Biochemist: This site on a clostridial YlbF family regulator mixes greasy helical surfaces with charged and amide side chains. How does a nanobody cover the former while accommodating the latter?

The target is: MDILKMAKQLGEAIADSTEMQELKKAEAMLMLDREAKELYQKYMKAKFKKQKAELLNKNVTSDFREIENRALKNPLLKRLISCQESFNRLIKNVNAVMAFAIEETPLDGGCFKKCHGNCGKCTEGVVNSCDGYTDDKTI

The starting nanobody, numbered sequentially rather than by an antibody scheme, is: QVQLQESGGGLVQPGGSLRLSCAASGSTFLINMMGWYRQAPGKQRELVAAIDLFSFTFYADSVKGRFTISRDNAKNTVYLQMNSLKPEDTAVYYCTAELFGVDGPYWGQGTQVTVSS

Predicted starting complex, target first:
């Protein structure tokens, strides 16, 4: 199994996704509109300022809320923000699937070390059981 | 997890140039935004420049036309070319990265830039 080949295939699928294509379109349209680009720069500057304030004391909200409201009224920027959120969700889901698959992958063949029915997966605390009870796991 | 390592800071005369680099390592799948902030003594950390996945760039007004941000996606590295440096550019420069699908942002430890006559 070639992990790097599979990683390339995943990257190609993400690049072909509806979420990526719509994100590309939204950015391309924004680049053609001077007002939308300027508003996007203000929006991003305010977003970074808010993130910093939340790390320090969480008391800066009014400037960001006003800029956010203006951004959501601009059709190009509203579309871009929505596309960014959709693509972000896709990537979050991909990460979760990979993390789950890594955790679920059994350790080597030791799952059949004990006959008590908890064999089958060699993840912590999961083995097939003949039942009841003898757990054969060393932590 | 993402680790950011800055380099390229130092002491330079007014009018001089420096090039900062920031390499991202670790779990760097699809970095949305990379950028630079700076913090001068007694001042708040401010955005200097940022660049997104599609090479759209953002600059603070105070550096526009003098600084150029670029990125090399194959190396997960962002660069800040700083020309025509002024004493007011003196600060600690911090690299930042925001990844898709991960709460962020991530920050580097900073590199000192000093512009002194």
């Amino acid at each position: 199994m070639d992990i790097l080949k599979m990683a390339k295939q995943l990257g190609e699928a993400i690049a072909d996704s509806t979420e990526m294509q719509e994100l590309k379109k939204a950015e391309a349209m924004l680049m053609l509109d001077r007002e939308a680009k300027e508003l996007y720069q203000k929006y991003m500057k305010a977003k970074f300022k808010k993130q910093k304030a939340e790390l320090l004391n969480k008391n800066v909200t009014s400037d960001f809320r006003e800029i956010e409201n203006r951004a959501l009224k601009n059709p190009l920027l509203k579309r871009l923000i929505s596309c960014q959120e959709s693509f972000n969700r896709l990537i979050k889901n991909v990460n979760a699937v990979m993390a789950f698959a890594i955790e679920e992958t059994p350790l080597d063949g030791g799952c059949f070390k004990k006959c008590h029915g908890n064999c089958g997966k060699c993840t912590e605390g999961v083995v097939n059981s003949c039942d009841g009870y003898t757990d054969d796991k060393t932590i | 997890q993402v680790q950011l390592q800055e380099s390229g800071g130092g002491l330079v005369q007014p009018g001089g140039s420096l090039r900062l680099s920031c390499a991202a390592s670790g779990s760097t799948f699809l970095i949305n935004m990379m950028g630079w902030y700076r913090q001068a003594p007694g001042k708040q950390r401010e955005l200097v420049a940022a660049i997104d996945l599609f090479s759209f760039t953002f600059y603070a007004d105070s550096v526009k036309g003098r600084f150029t941000i670029s990125r090399d996606n194959a190396k997960n590295t962002v660069y800040l070319q700083m020309n025509s440096l002024k004493p007011e550019d003196t600060a600690v420069y911090y690299c930042t990265a925001e990844l898709f699908g991960v709460d962020g942002p991530y920050w580097g430890q900073g590199t000192q830039v000093t512009v002194s006559s």

Structural biologist: All structures and binding effects here are computed, not measured. Initially, binder F54, F56 and F58 in CDR2 cover target residues between M20 and M44. Binder L30 and F100 meet target F87 and I91, while binder M33, Y37 and L47 gather around target F48.

Biochemist: What does L30D in the binder's CDR1 do to binding?

Structural biologist: It leaves predicted binding about unchanged. Leucine rests against target F87 and I91, whereas aspartate only grazes I91, so that hydrophobic contact seems dispensable. The starting design remains the baseline.

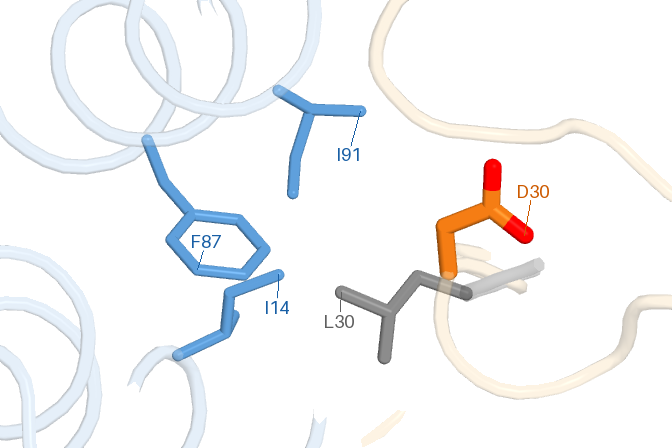
L30D near target I14, F87 and I91, with the old side chain gray, the new one orange and target residues blue. Each close-up shows one of several predicted models, with close polar atoms joined by dashes; the text goes by what most predictions agree on, which may be fewer bonds.

Biochemist: Say we put G101L into CDR3. Gain, loss, or no real change?

Structural biologist: A predicted loss, so glycine stays. Its backbone hydrogen-bonds to target N88. The leucine variant cannot be placed reliably, which leaves the cause unclear.

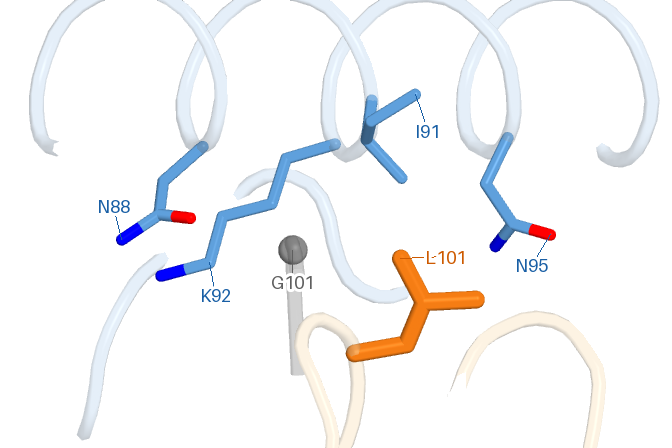
G101L with target N88, I91, K92 and N95.

Biochemist: Is G101D expected to keep, gain or lose binding?

Structural biologist: Likely to keep it. Aspartate gives up the backbone bond to target N88, but lies against K92 and hydrogen-bonds to N95, perhaps an even trade. The baseline stands.

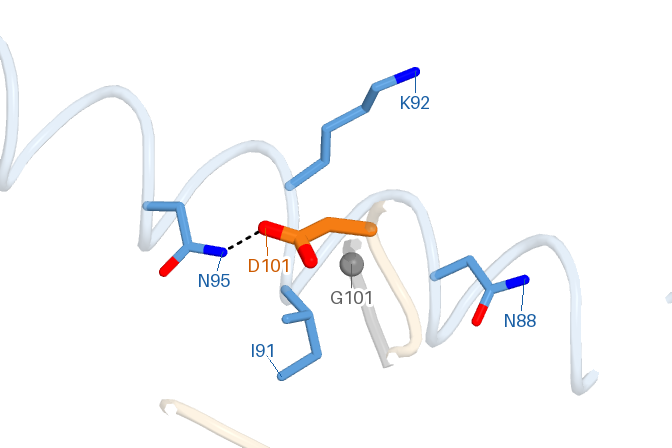
G101D with target N88, K92 and N95.

Biochemist: Explain what G101Y does.

Structural biologist: Modelled binding stays much the same, as does the baseline. Tyrosine lies along target I91, K92 and N95, while binder F100 leaves target I91 and takes over the backbone bond to N88. Since this ring fits, bulk alone cannot explain the leucine result.

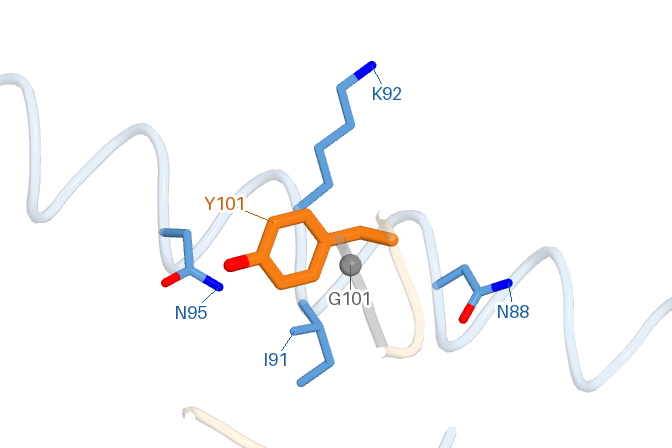
G101Y with target I91, K92 and N95.

Biochemist: Suppose CDR2 carries F56E. Gain, loss, or neither?

Structural biologist: A large predicted loss, so phenylalanine stays. Its ring nestles among target L30, M31, K37 and Y40. The glutamate variant has no dependable pose, but I infer that this largely nonpolar patch poorly repays the cost of stripping water from a carboxylate.

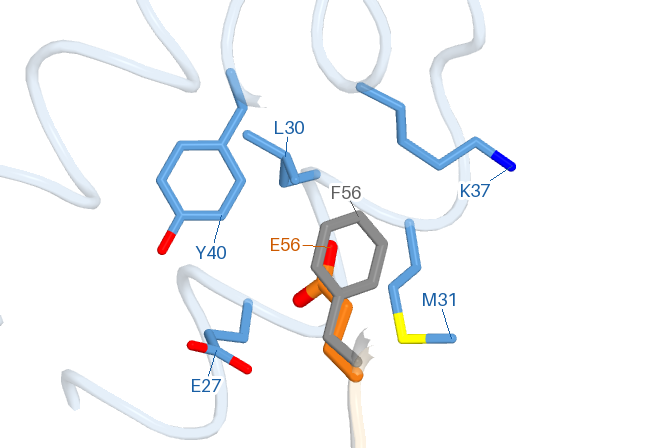
F56E laid onto the baseline pose, with target L30, M31, K37 and Y40.

Biochemist: Should the nearby F54P keep, gain or lose binding?

Structural biologist: It is expected to keep it. Proline retains target L23, K24 and E27 but loses M20. The backbones of binder S55 and F56 gain hydrogen bonds to target E27, and binder L47 reaches target K45, possibly offsetting binder F58 leaving target Y40 and M44. It is not carried forward.

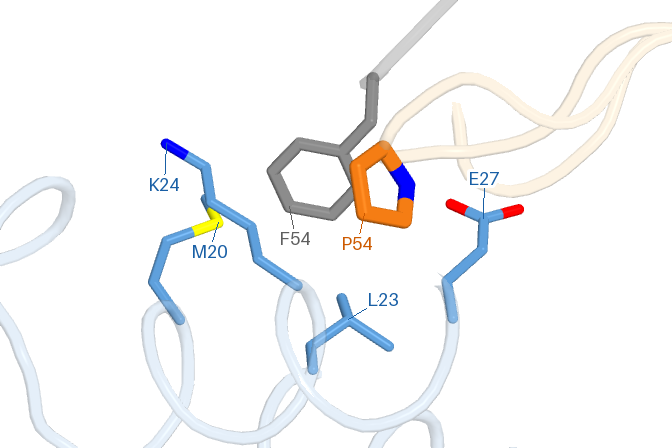
F54P with target M20, L23, K24 and E27.

Biochemist: Back in CDR3, how does G101H affect binding?

Structural biologist: Predicted binding hardly moves. Histidine preserves the backbone bond to target N88, touches I91, K92 and N95, and hydrogen-bonds to N95. Elsewhere, binder F100 and P105 gain contacts while L47 and F56 lose some. The exchange brings no evident advantage, so the baseline holds.

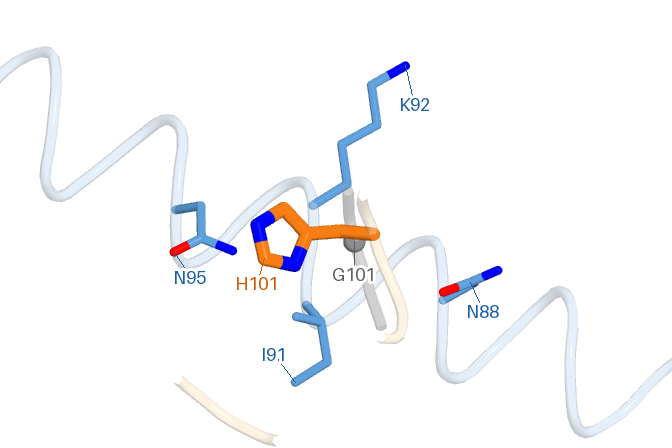
G101H with target N88, I91, K92 and N95.

Biochemist: Say we use G101S. Gain, loss, or no real change?

Structural biologist: No real change is predicted, and glycine is retained. Serine meets target I91 and K92 and hydrogen-bonds to N95 instead of N88. As with aspartate, one polar contact apparently stands in for another.

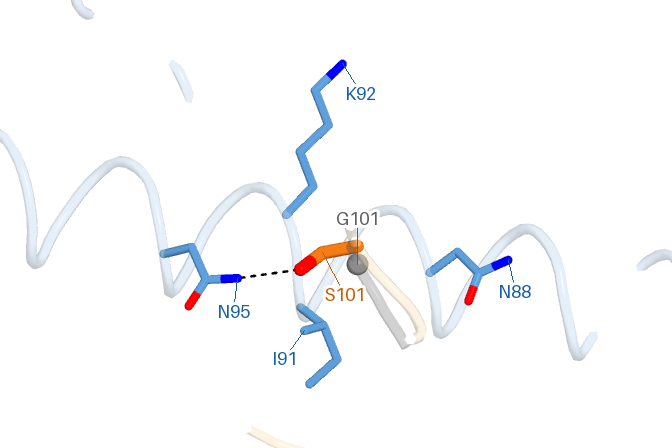
G101S with target N88, I91, K92 and N95.

Biochemist: Would you expect N32K in CDR1 to keep, gain or lose binding?

Structural biologist: Likely to gain it, and this variant becomes the baseline. Asparagine has no persistent target partner, while lysine sits near target K47. Like charges ordinarily repel, so the contacts do not explain the improvement.

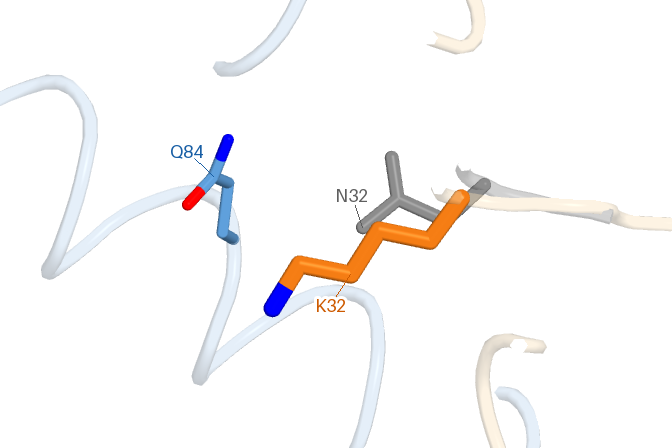
N32K with target Q84.

Biochemist: What does E98Y in CDR3 do on that background?

Structural biologist: It leaves computed binding about level and is not adopted here. Glutamate merely brushes target Q51, whereas tyrosine presses against it and forms a hydrogen bond. The nanobody shifts, bringing binder M33 onto target F48 and separating binder D52 from the similarly charged target E27. Why these changes yield no gain is unclear.

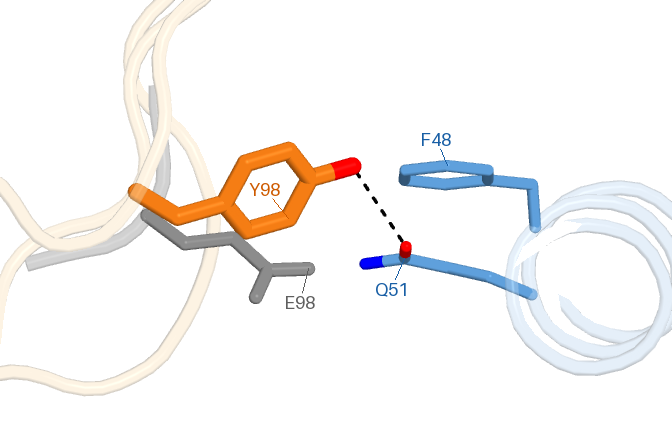
E98Y with target F48 and Q51.

Biochemist: Take V102Q in the same loop. Gain, loss, or neither?

Structural biologist: Neither, by prediction, so valine stays. Both side chains only skim target N88, suggesting that this position contributes little.

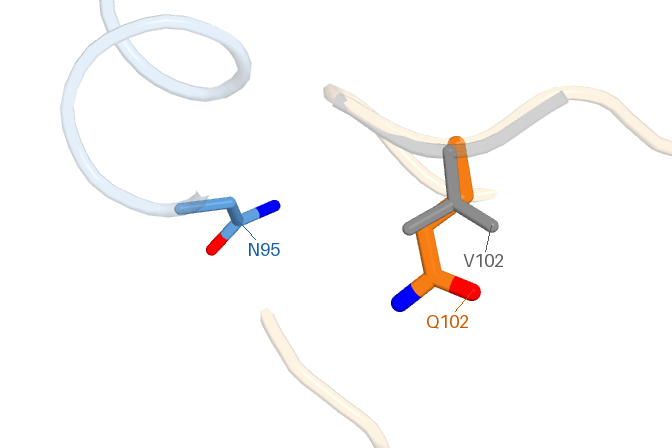
V102Q with target N95.

Biochemist: Is F54M in CDR2 likely to keep, gain or lose binding?

Structural biologist: A gain is expected, and it joins N32K in the baseline. Phenylalanine contacts target L23, K24 and E27; methionine keeps E27 and trades the others for L30, Y40 and L80. Its flexible chain may fit that hydrophobic surface better than a rigid ring. Binder D52 also exchanges proximity to target E27 for a hydrogen bond to Y40, while binder M33 and F56 regain target F48 and L30, respectively.

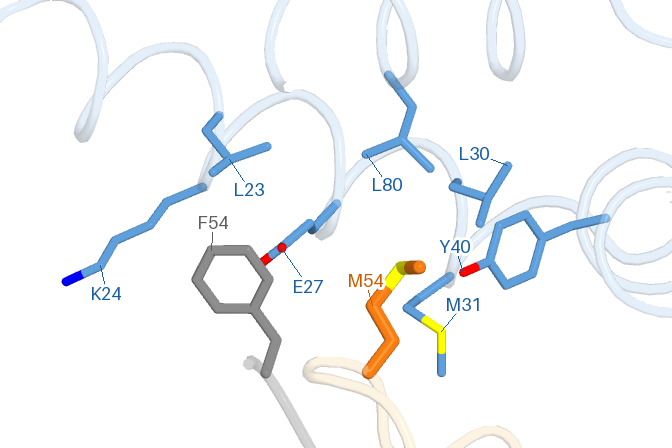
F54M with target L23, K24, E27, L30, Y40 and L80.

Biochemist: Explain the effect of F58Y, also in CDR2.

Structural biologist: Predicted binding is essentially unchanged. Either ring covers target Q41, M44 and F48, and the hydroxyl finds no hydrogen-bond partner on the target. Binder F56 loses touch with target L30. The baseline keeps phenylalanine.

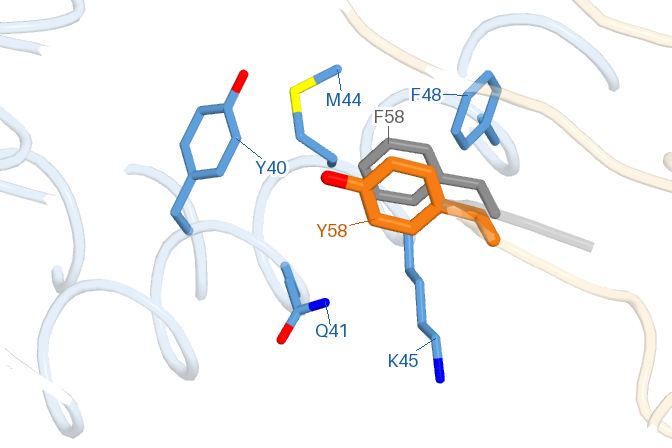
F58Y with target Q41, M44 and F48.

Biochemist: Say we add E98Y to N32K+F54M. Gain, loss, or no real change?

Structural biologist: A predicted gain, and it is carried forward. Glutamate has no lasting target contact here, but tyrosine settles against target I139. Binder M33 also reaches that isoleucine, and binder Y37 hydrogen-bonds to target Q51. Only F54M distinguishes this from the earlier E98Y variant, so methionine may favor a pose in which tyrosine is useful.

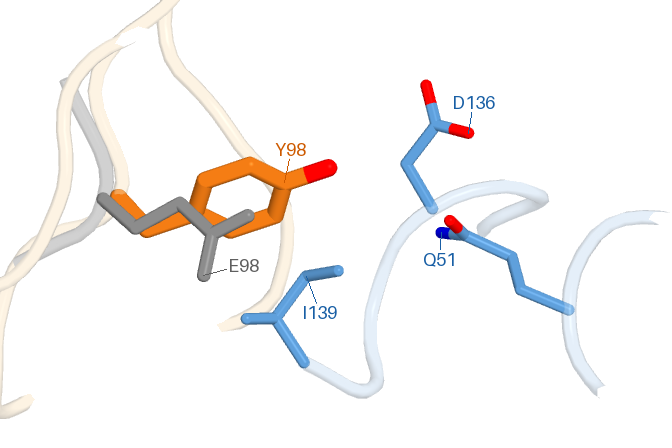
E98Y with target Q51, D136 and I139.

Biochemist: Is L53N in CDR2 expected to keep, gain or lose binding?

Structural biologist: Likely to gain it, so it enters the baseline. Leucine scarcely reaches target E27, whereas asparagine hydrogen-bonds to it. An amide donor plausibly suits that carboxylate better than a hydrocarbon does.

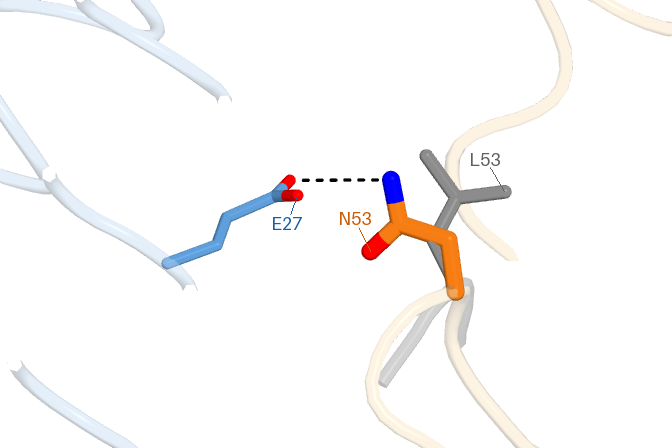
L53N with target E27.

Biochemist: Which design comes out best overall?

Structural biologist: N32K+L53N+F54M+E98Y, with a confidently modelled interface and far better predicted binding than the start.

Its sequence is: QVQLQESGGGLVQPGGSLRLSCAASGSTFLIKMMGWYRQAPGKQRELVAAIDNMSFTFYADSVKGRFTISRDNAKNTVYLQMNSLKPEDTAVYYCTAYLFGVDGPYWGQGTQVTVSS

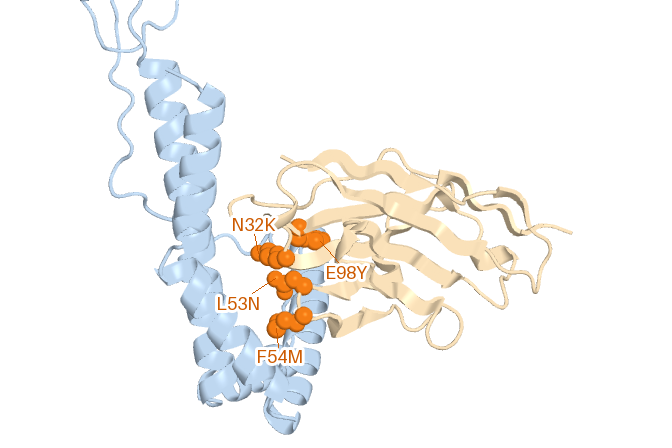
The final complex, with the target pale blue, the binder pale orange and substituted side chains as orange spheres.

Biochemist: What does this target want from a binder?

Structural biologist: The predictions favor hydrophobic coverage of the helices. In CDR2, that means phenylalanine at 56 and flexible methionine at 54 against target L30, M31 and Y40, plus an aromatic ring at 58 over target M44 and F48. Binder F100 covers target F87 and its neighbours, while binder M33 and Y98 meet target I139 in a loop, with tyrosine helping only once M54 is present.

They also favor polar partners around those patches: binder N53 for target E27, binder D52 for target Y40, and binder D103 in a salt bridge with target K92, though only N53 is isolated by a substitution. Binder K32 is favored too, and hydrogen-bonds to the backbone of target I139 in the final model.

On the binder, they argue against leucine at 101 and especially glutamate at 56. Glycine suffices at 101, where extra side-chain contacts bring no predicted gain.